Interface mutations in a minibinder against SecB

A helical phenylalanine, flanked by methionine, leucine and isoleucine side chains, marked the site studied on the protein-export protein SecB. The target had this sequence: MAEQDQNIGNNSEQKVDTPEGAQLQIQTVYAKDVSFEAPNSPEIFLEQYKPSIDVNLNNKVKDLDNNSYEVELQVTITAKNGEKTAYITEVKYGGVFGIKGLEDEVRNRMLRTFCCEQLLPYVREAISETIARGGFPRFTLQPINFNALYEQAMQQAQQQQAGQGEANA

The 75-residue minibinder started from this sequence: SKKLEDMSKKELIKAILDRLPKLRPYPPAAVEIAADMLALLQPGKRSEKIRGLERRLRAHGIDPEKFIKEMDNMV

Co-folded model of the target and the binder:
């Protein structure tokens, strides 16, 4: 009995580890876009560096069928030193997640919050690496509250639906 | 607060979704733990699924009693 050898050599079966019901798996993570522009180099290096930083974040979800979803997380960082742009960098990562056994509302929230959170470390590292390659001081993307972003987006959608509902009434 | 075993489905969903953002951002461990938390929503014996979650938490060095107490307090 301790010698289940036919399951060792080429065993890809995970019967003991497969839970019944809801499942969540991360299948793959990959960069989709990494870009960096520094339109005022080298002259910007002659100035004292006191940048204002703007962070723009967007996410998208694509249904891939078979209970698989691509979550994209895109972050754009713009650094301005006075009136001059020091750099603009944009990083977009994708991740493929398997999700099944959940109601649509719970699944969509998971994709937009928890799944985005799993991509954030990859995006954060890529942003820091890219900015450093540009010769600028290290920048580390701050923690992101994806739950708050999701709730704000849902609230805005409800306000838009309420306006459309008034027009229909 | 309410014990996980006694929560309604709506209460359990809230507890899960409110607790998930506080997981450490180590994707393989976080995904495994999240999957075990989501399994609580499915039919079957919840007590057995809670024990499975506890085993997963211990395997990743997370105190199961503290973790579950925090979830109990999400409702």
């Amino acid at each position: 009995m301790a010698e289940q050898d036919q399951n060792i050599g080429n065993n890809s079966e995970q019967k003991v580890d497969t839970p019944e019901g809801a499942q969540l798996q991360i299948q793959t993570v990959y960069a989709k876009d990494v870009s960096f522009e520094a339109p005022n180099s080298p002259e910007i290096f002659l100035e004292q560096y006191k940048p204002s930083i703007d962070v723009n974040l967007n996410n998208k979800v694509k249904d891939l069928d078979n209970n698989s979803y691509e979550v994209e997380l895109q972050v754009t960082i713009t650094a301005k030193n006075g009136e001059k742009t020091a750099y603009i960098t944009e990083v977009k990562y994708g991740g493929v997640f398997g999700i099944k056994g959940l109601e649509d509302e719970v699944r969509n929230r998971m994709l937009r919050t928890f799944c985005c959170e799993q991509l954030l470390p990859y995006v954060r590292e890529a942003i820091s690496e890219t900015i450093a390659r540009g010769g600028f001081p290290r920048f580390t993307l701050q923690p992101i509250n994806f739950n708050a972003l999701y709730e704000q987006a849902m609230q805005q959608a409800q306000q838009q639906q309420a306006g459309q509902g008034e027009a229909n009434a | 607060s309410k014990k996980l075993e006694d929560m309604s489905k709506k209460e359990l969903i809230k507890a899960i979704l409110d607790r998930l953002p506080k997981l450490r951002p180590y994707p393989p461990a976080a995904v495994e733990i999240a999957a075990d938390m989501l399994a609580l929503l499915q039919p079957g014996k919840r007590s057995e699924k809670i024990r499975g979650l506890e085993r997963r938490l211990r395997a990743h060095g997370i105190d199961p009693e503290k973790f579950i107490k925090e979830m109990d307090n999400m409702v």

All structures and binding effects described here were computed, and none was measured. In the starting model, binder residues L20, A30, V31 and A34 gathered around target F114. On binder helix 1, I13 met target V106, L17 met target R109 and M110, and K9 formed a salt bridge with target E103. Binder helix 2 also ran along the target strand from L24 to I26. Each variant was built on and compared with the baseline, the best design up to that point. All mutations were in the binder.

Bearing V31F/A35D, the binder was predicted to bind the target less strongly. Both original helix 2 residues had touched target L24, and V31 had also reached target Q25, I26 and F114. The variant could not be placed reliably. Crowding by the ring or a charge beside leucine may have been responsible.

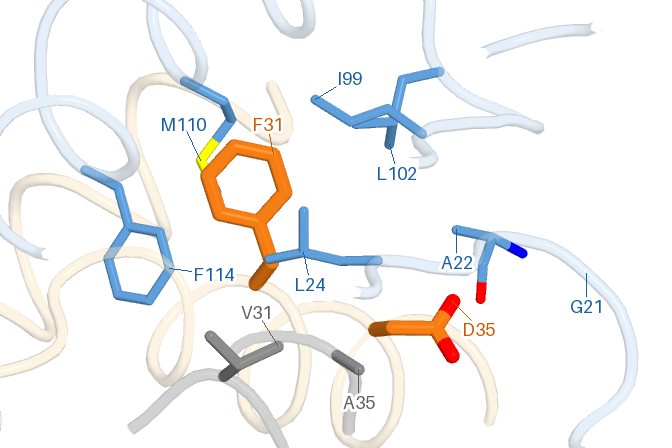
V31F/A35D laid onto the baseline pose near target L24 and F114, with old side chains gray, new ones orange and target residues blue. The close-ups each come from a single predicted structure, whose polar contacts are dashed; the discussion ignores those that don't recur across predictions.

A34W/A35F was expected to lower affinity for the target. The two alanines had rested against target F114 and L24, respectively, and no dependable pose emerged after their replacement. Helix 2 probably lay too close to the target to admit both aromatic side chains.

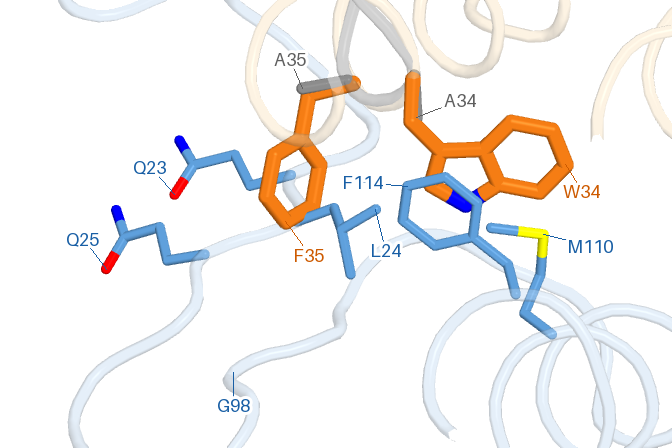
A34W/A35F laid onto the baseline pose near target L24, M110 and F114.

Predicted binding after L38G was reduced. The leucine had bridged target L24, L102 and M110, whereas the variant's position was uncertain. Glycine offers no side chain to such a hydrophobic cluster and may also have loosened helix 2.

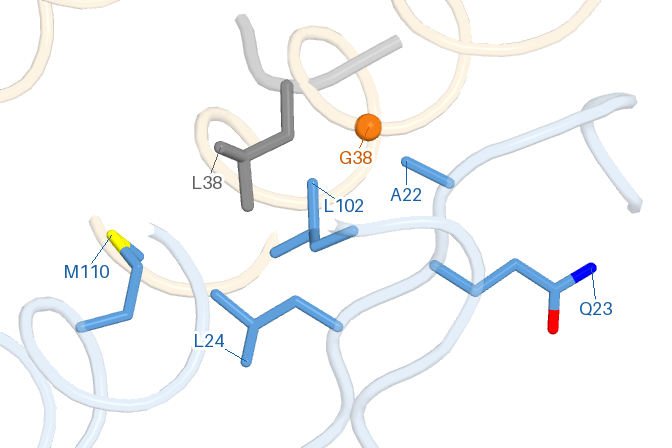
L38G laid onto the baseline pose near target L24, L102 and M110.

Bearing L17F/A39Q, the binder was predicted to bind far more strongly. On helix 1, F17 kept the contacts with target R109 and M110, reached target V106 and gained a backbone hydrogen bond to target N147. On helix 2, where A39 had made no steady contact, Q39 lay against target G21 and A22 and hydrogen-bonded to the A22 backbone. The pose shifted, with binder L41 meeting target V106 and binder L38 leaving target L24. Broader hydrophobic coverage and a new polar anchor could both have contributed. This variant became the baseline.

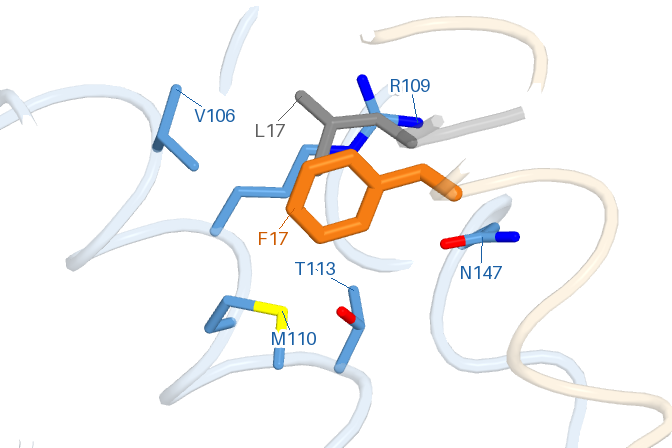
L17F beside target V106, R109, M110 and N147.

R24E/P27G, in the loop before helix 2, was expected to raise affinity. Neither original residue had engaged the target steadily. The pose shifted again, and binder E24 formed a salt bridge with target R124, while G27 remained free. Charge pairing offered one explanation and added loop flexibility another. Both mutations were carried forward.

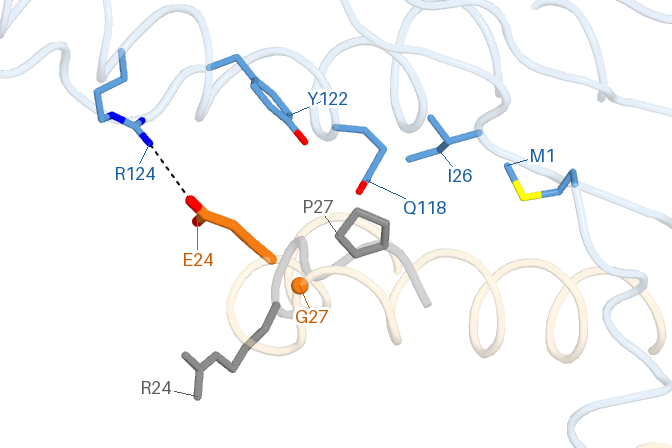
R24E/P27G with target Q118, Y122 and R124.

Predicted binding after A30S was essentially unchanged. The helix 2 alanine had only grazed target F114, and serine brushed target F114 and Q118 just as lightly. The hydroxyl apparently added little, and the baseline kept alanine.

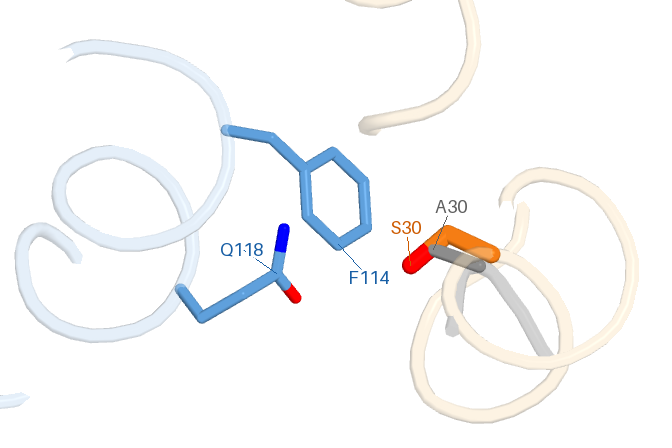
A30S beside target F114 and Q118.

With E48L on helix 3, the binder was predicted to bind far less strongly. The glutamate had no steady target partner, yet the variant lacked a reliable pose. The contacts did not explain this loss.

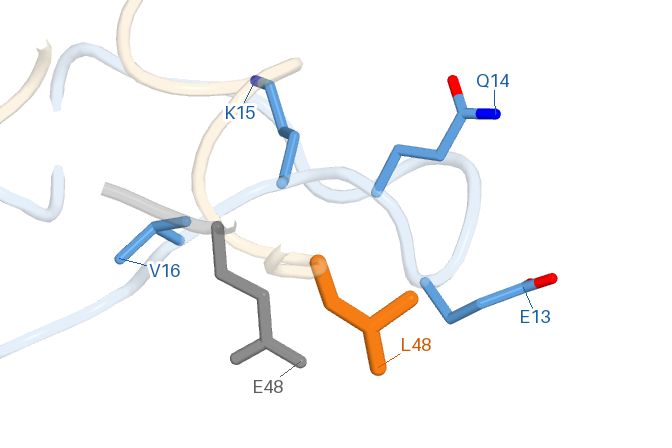
E48L laid onto the baseline pose, with target residues E13 to V16.

F17M/P21T, on helix 1, was expected to lower affinity sharply. M17 retained target R109 and M110 but lost target V106 and the hydrogen bond to target N147. P21 had lightly touched target E117 and N147, and T21 skimmed only the latter. Binder D18 now hydrogen-bonded to target N147 but also approached the like charge of target E151. Loss of the ring was a plausible cause, though it was not isolated here.

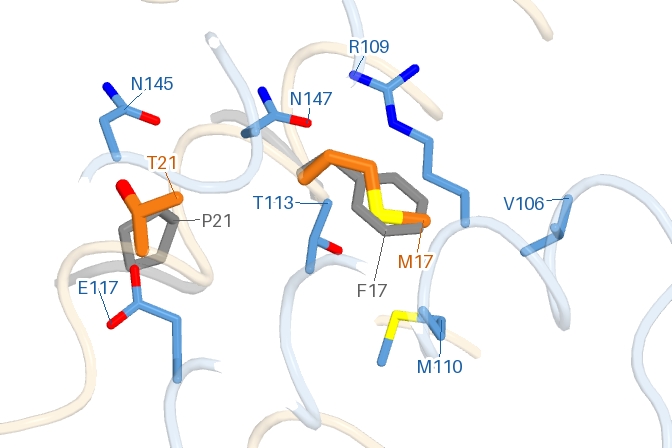
F17M/P21T with target V106, R109, M110, E117 and N147.

Modelled binding after L38I/Q39M was greatly reduced. I38 kept the leucine's contacts with target L102 and M110 and added target A22. M39 lay against target G21 and A22, but its side chain could not donate glutamine's hydrogen bond. That loss, or the branching of isoleucine close to the helix backbone, may have outweighed a new hydrogen bond between binder D18 and target N147.

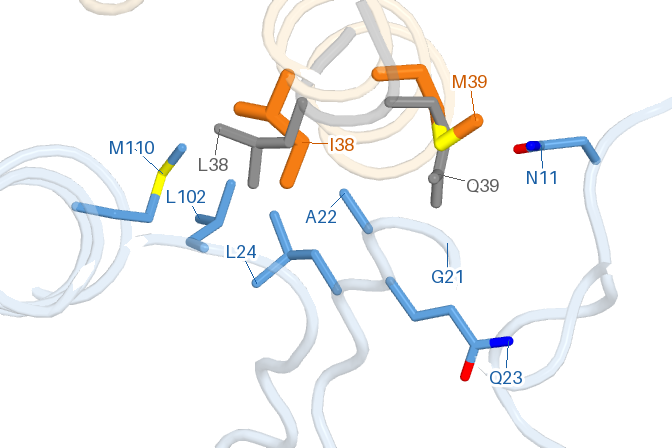
L38I/Q39M with target G21, A22, L102 and M110.

Bearing F17I alone, the binder was predicted to bind far less strongly. Isoleucine kept target R109 and the backbone hydrogen bond to target N147 but lost target V106 and M110. Binder L41 also parted from target V106, and new contacts of binder V31 with target Q118 and binder L38 with target L24 did not compensate. The result suggested that phenylalanine spanned this patch in a way that smaller aliphatic side chains could not.

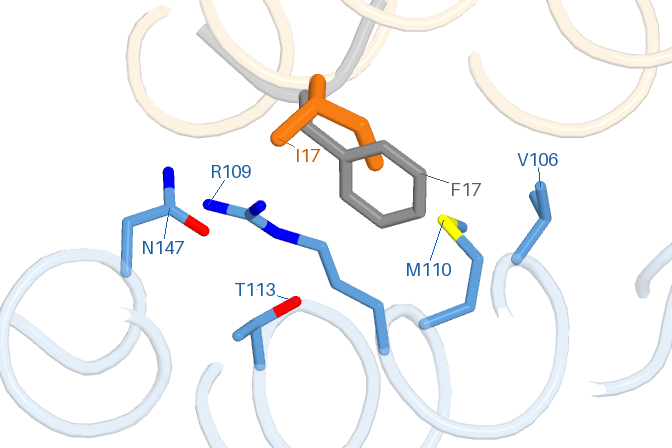
F17I beside target V106, R109, M110 and N147.

F17K/R55D was expected to lower affinity substantially. F17 had covered target V106, R109 and M110, while R55 on helix 3 had no steady contact. No trustworthy pose was found. Lysine would have brought a positive charge to a largely hydrophobic patch beside an arginine, a likely penalty, although R55D may have contributed.

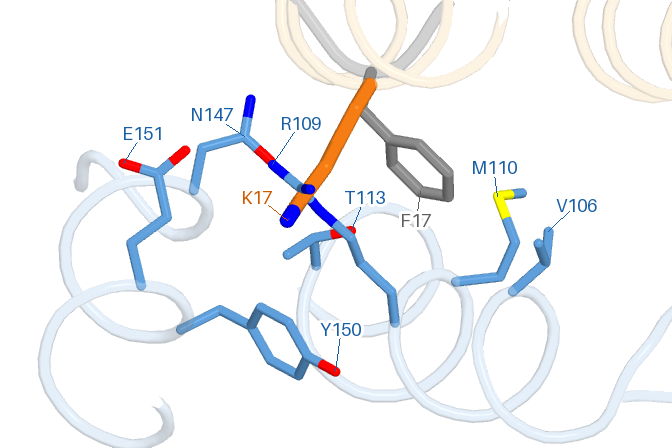
F17K laid onto the baseline pose near target V106, R109 and M110.

Computed binding after Q39L was reduced. Leucine touched target G21 but gave up both the packing and the backbone hydrogen bond at target A22. This single mutation supported the inference that the target loop favored a hydrogen-bond donor over a purely hydrophobic neighbor.

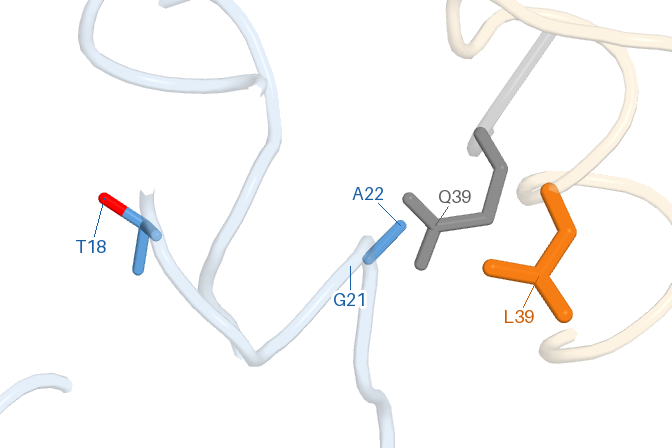
Q39L beside target T18, G21 and A22.

Carrying V31I/R55V, the binder was predicted to bind with about the same strength. I31 preserved the valine's contacts with target L24, I26 and F114 and added target Q118, while binder position 55 stayed out of contact. The site seemed to accept an extra carbon without rewarding it, and the baseline stood.

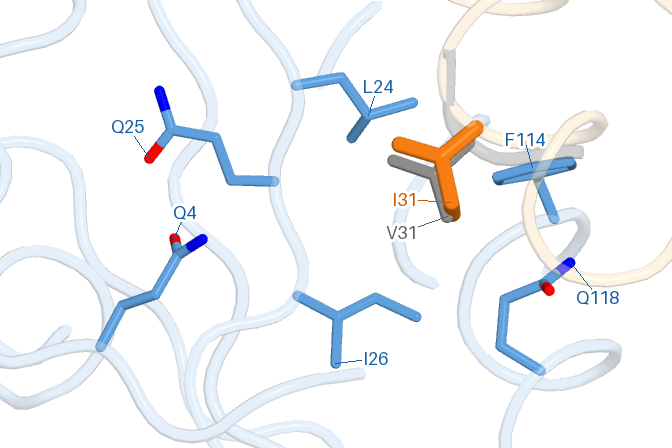
V31I among target L24, I26, F114 and Q118.

L41Y/R56N was expected to lower affinity. On helix 2, Y41 kept the leucine's contact with target V106 and added target L102. Position 56 on helix 3 had no steady target partner before or after. The contacts therefore gave no clear reason for the decline.

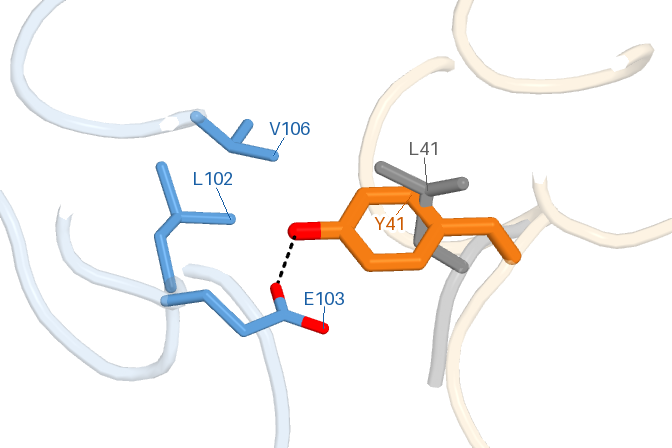
L41Y beside target L102, E103 and V106.

Predicted binding after K9R/R56V was about the same. Arginine preserved the lysine's salt bridge with target E103, suggesting that either positive side chain would serve. Binder position 56 remained unengaged, and binder P21 settled against target E117 without evident benefit. Neither mutation was kept.

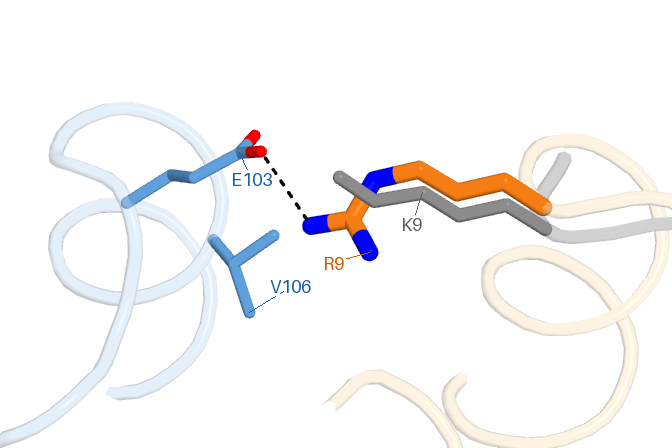
K9R beside target E103 and V106.

Bearing A30T, the binder was predicted to bind more strongly. Threonine packed against target F114, which alanine had only grazed. In the adjoining binder loop, P25 met target P121 and Y26 gained a backbone hydrogen bond to target Q118, although binder V31 lost target F114. Because serine had made little difference, threonine's additional methyl group probably filled the gap. This variant became the baseline.

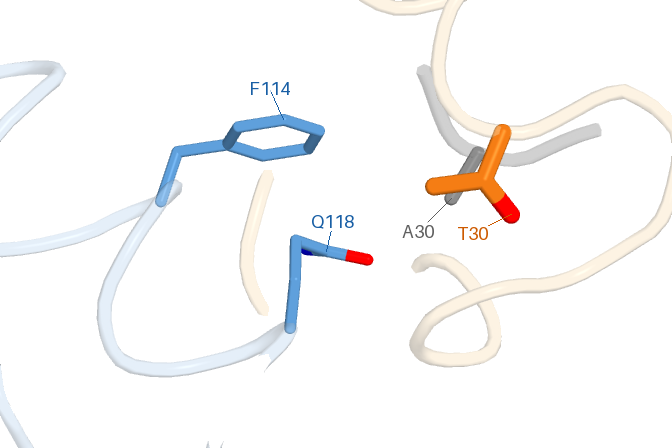
A30T beside target F114 and Q118.

T30S/Q39N was expected to lower affinity. Serine made only marginal contact with target F114, and binder P25 left target P121, while binder V31 regained target F114. N39 preserved the glutamine's contacts with target G21 and A22, including the hydrogen bond. The missing methyl at position 30 was thus the likelier cause, though a cost from the shorter amide could not be excluded.

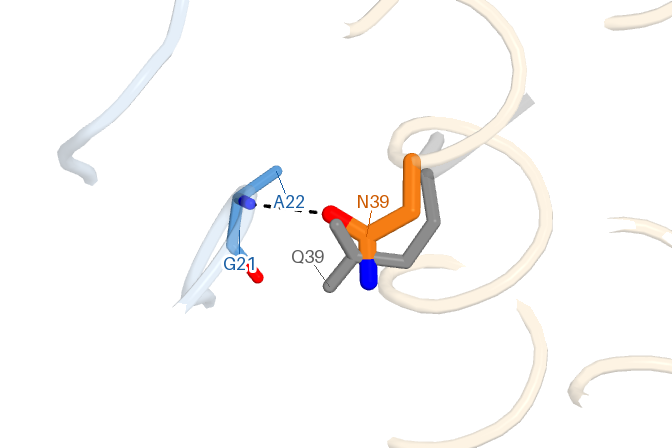
Q39N beside target G21 and A22.

Modelled binding after A34Y/L38Y was greatly reduced. A34 had sat against target F114, and L38 against target L102 and M110. The variant could not be positioned with confidence, which again suggested too little room for a pair of aromatic side chains on this face of helix 2.

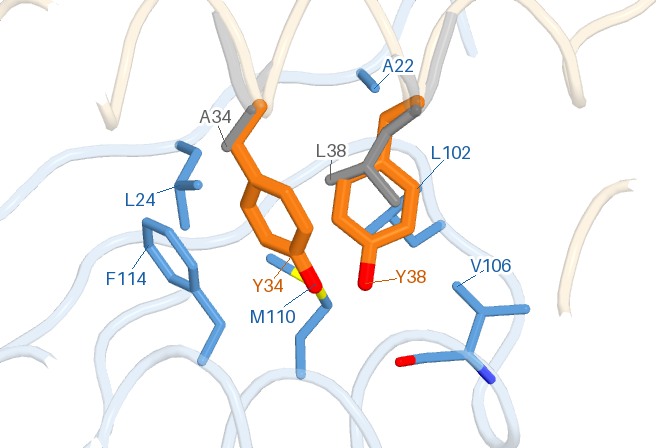
A34Y/L38Y laid onto the baseline pose near target L102, M110 and F114.

The best design overall carried L17F/R24E/P27G/A30T/A39Q. It had a confidently modelled interface and was predicted to bind far better than the start. Its sequence was: SKKLEDMSKKELIKAIFDRLPKLEPYGPATVEIAADMLQLLQPGKRSEKIRGLERRLRAHGIDPEKFIKEMDNMV

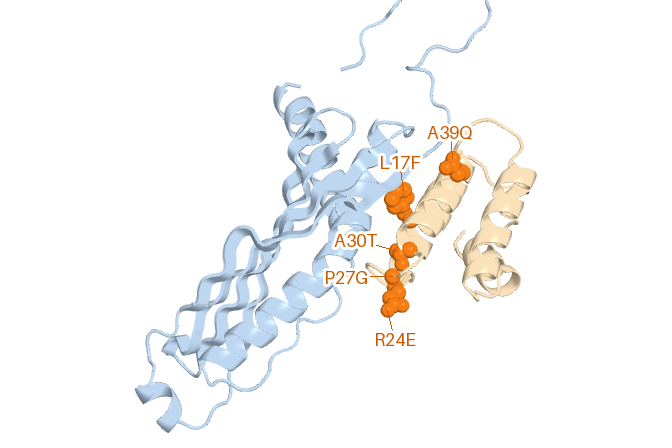
The final complex, with the target pale blue, the binder pale orange and side chains that differ from the start as orange spheres.

Taken together, the predictions favored a closely fitted hydrophobic center with polar anchors around it. They preferred phenylalanine at binder position 17, across target V106, R109 and M110, and threonine at position 30, joining binder L20 and the small A34 around target F114. Medium aliphatic side chains suited the neighboring binder positions: valine or isoleucine at 31 against target L24 and I26, leucine at 38 against target L102 and M110, and leucine at 41 against target V106.

At the edges, the favored designs had glutamine at position 39 for the target A22 backbone, a positive residue at 9 for target E103, and Q42 bonded to the backbone of target G101. Binder P25 covered target P121, and binder Y26 lay against target I26, V29 and Y122. The binder pair E24 and G27 was also favored, although the salt bridge to target R124 was not among the final contacts. The predictions argued against aliphatic or charged replacements at 17, hydrophobic residues at 39, glycine at 38, leucine at 48, and combinations that put aromatic bulk or charge on the contact face of helix 2.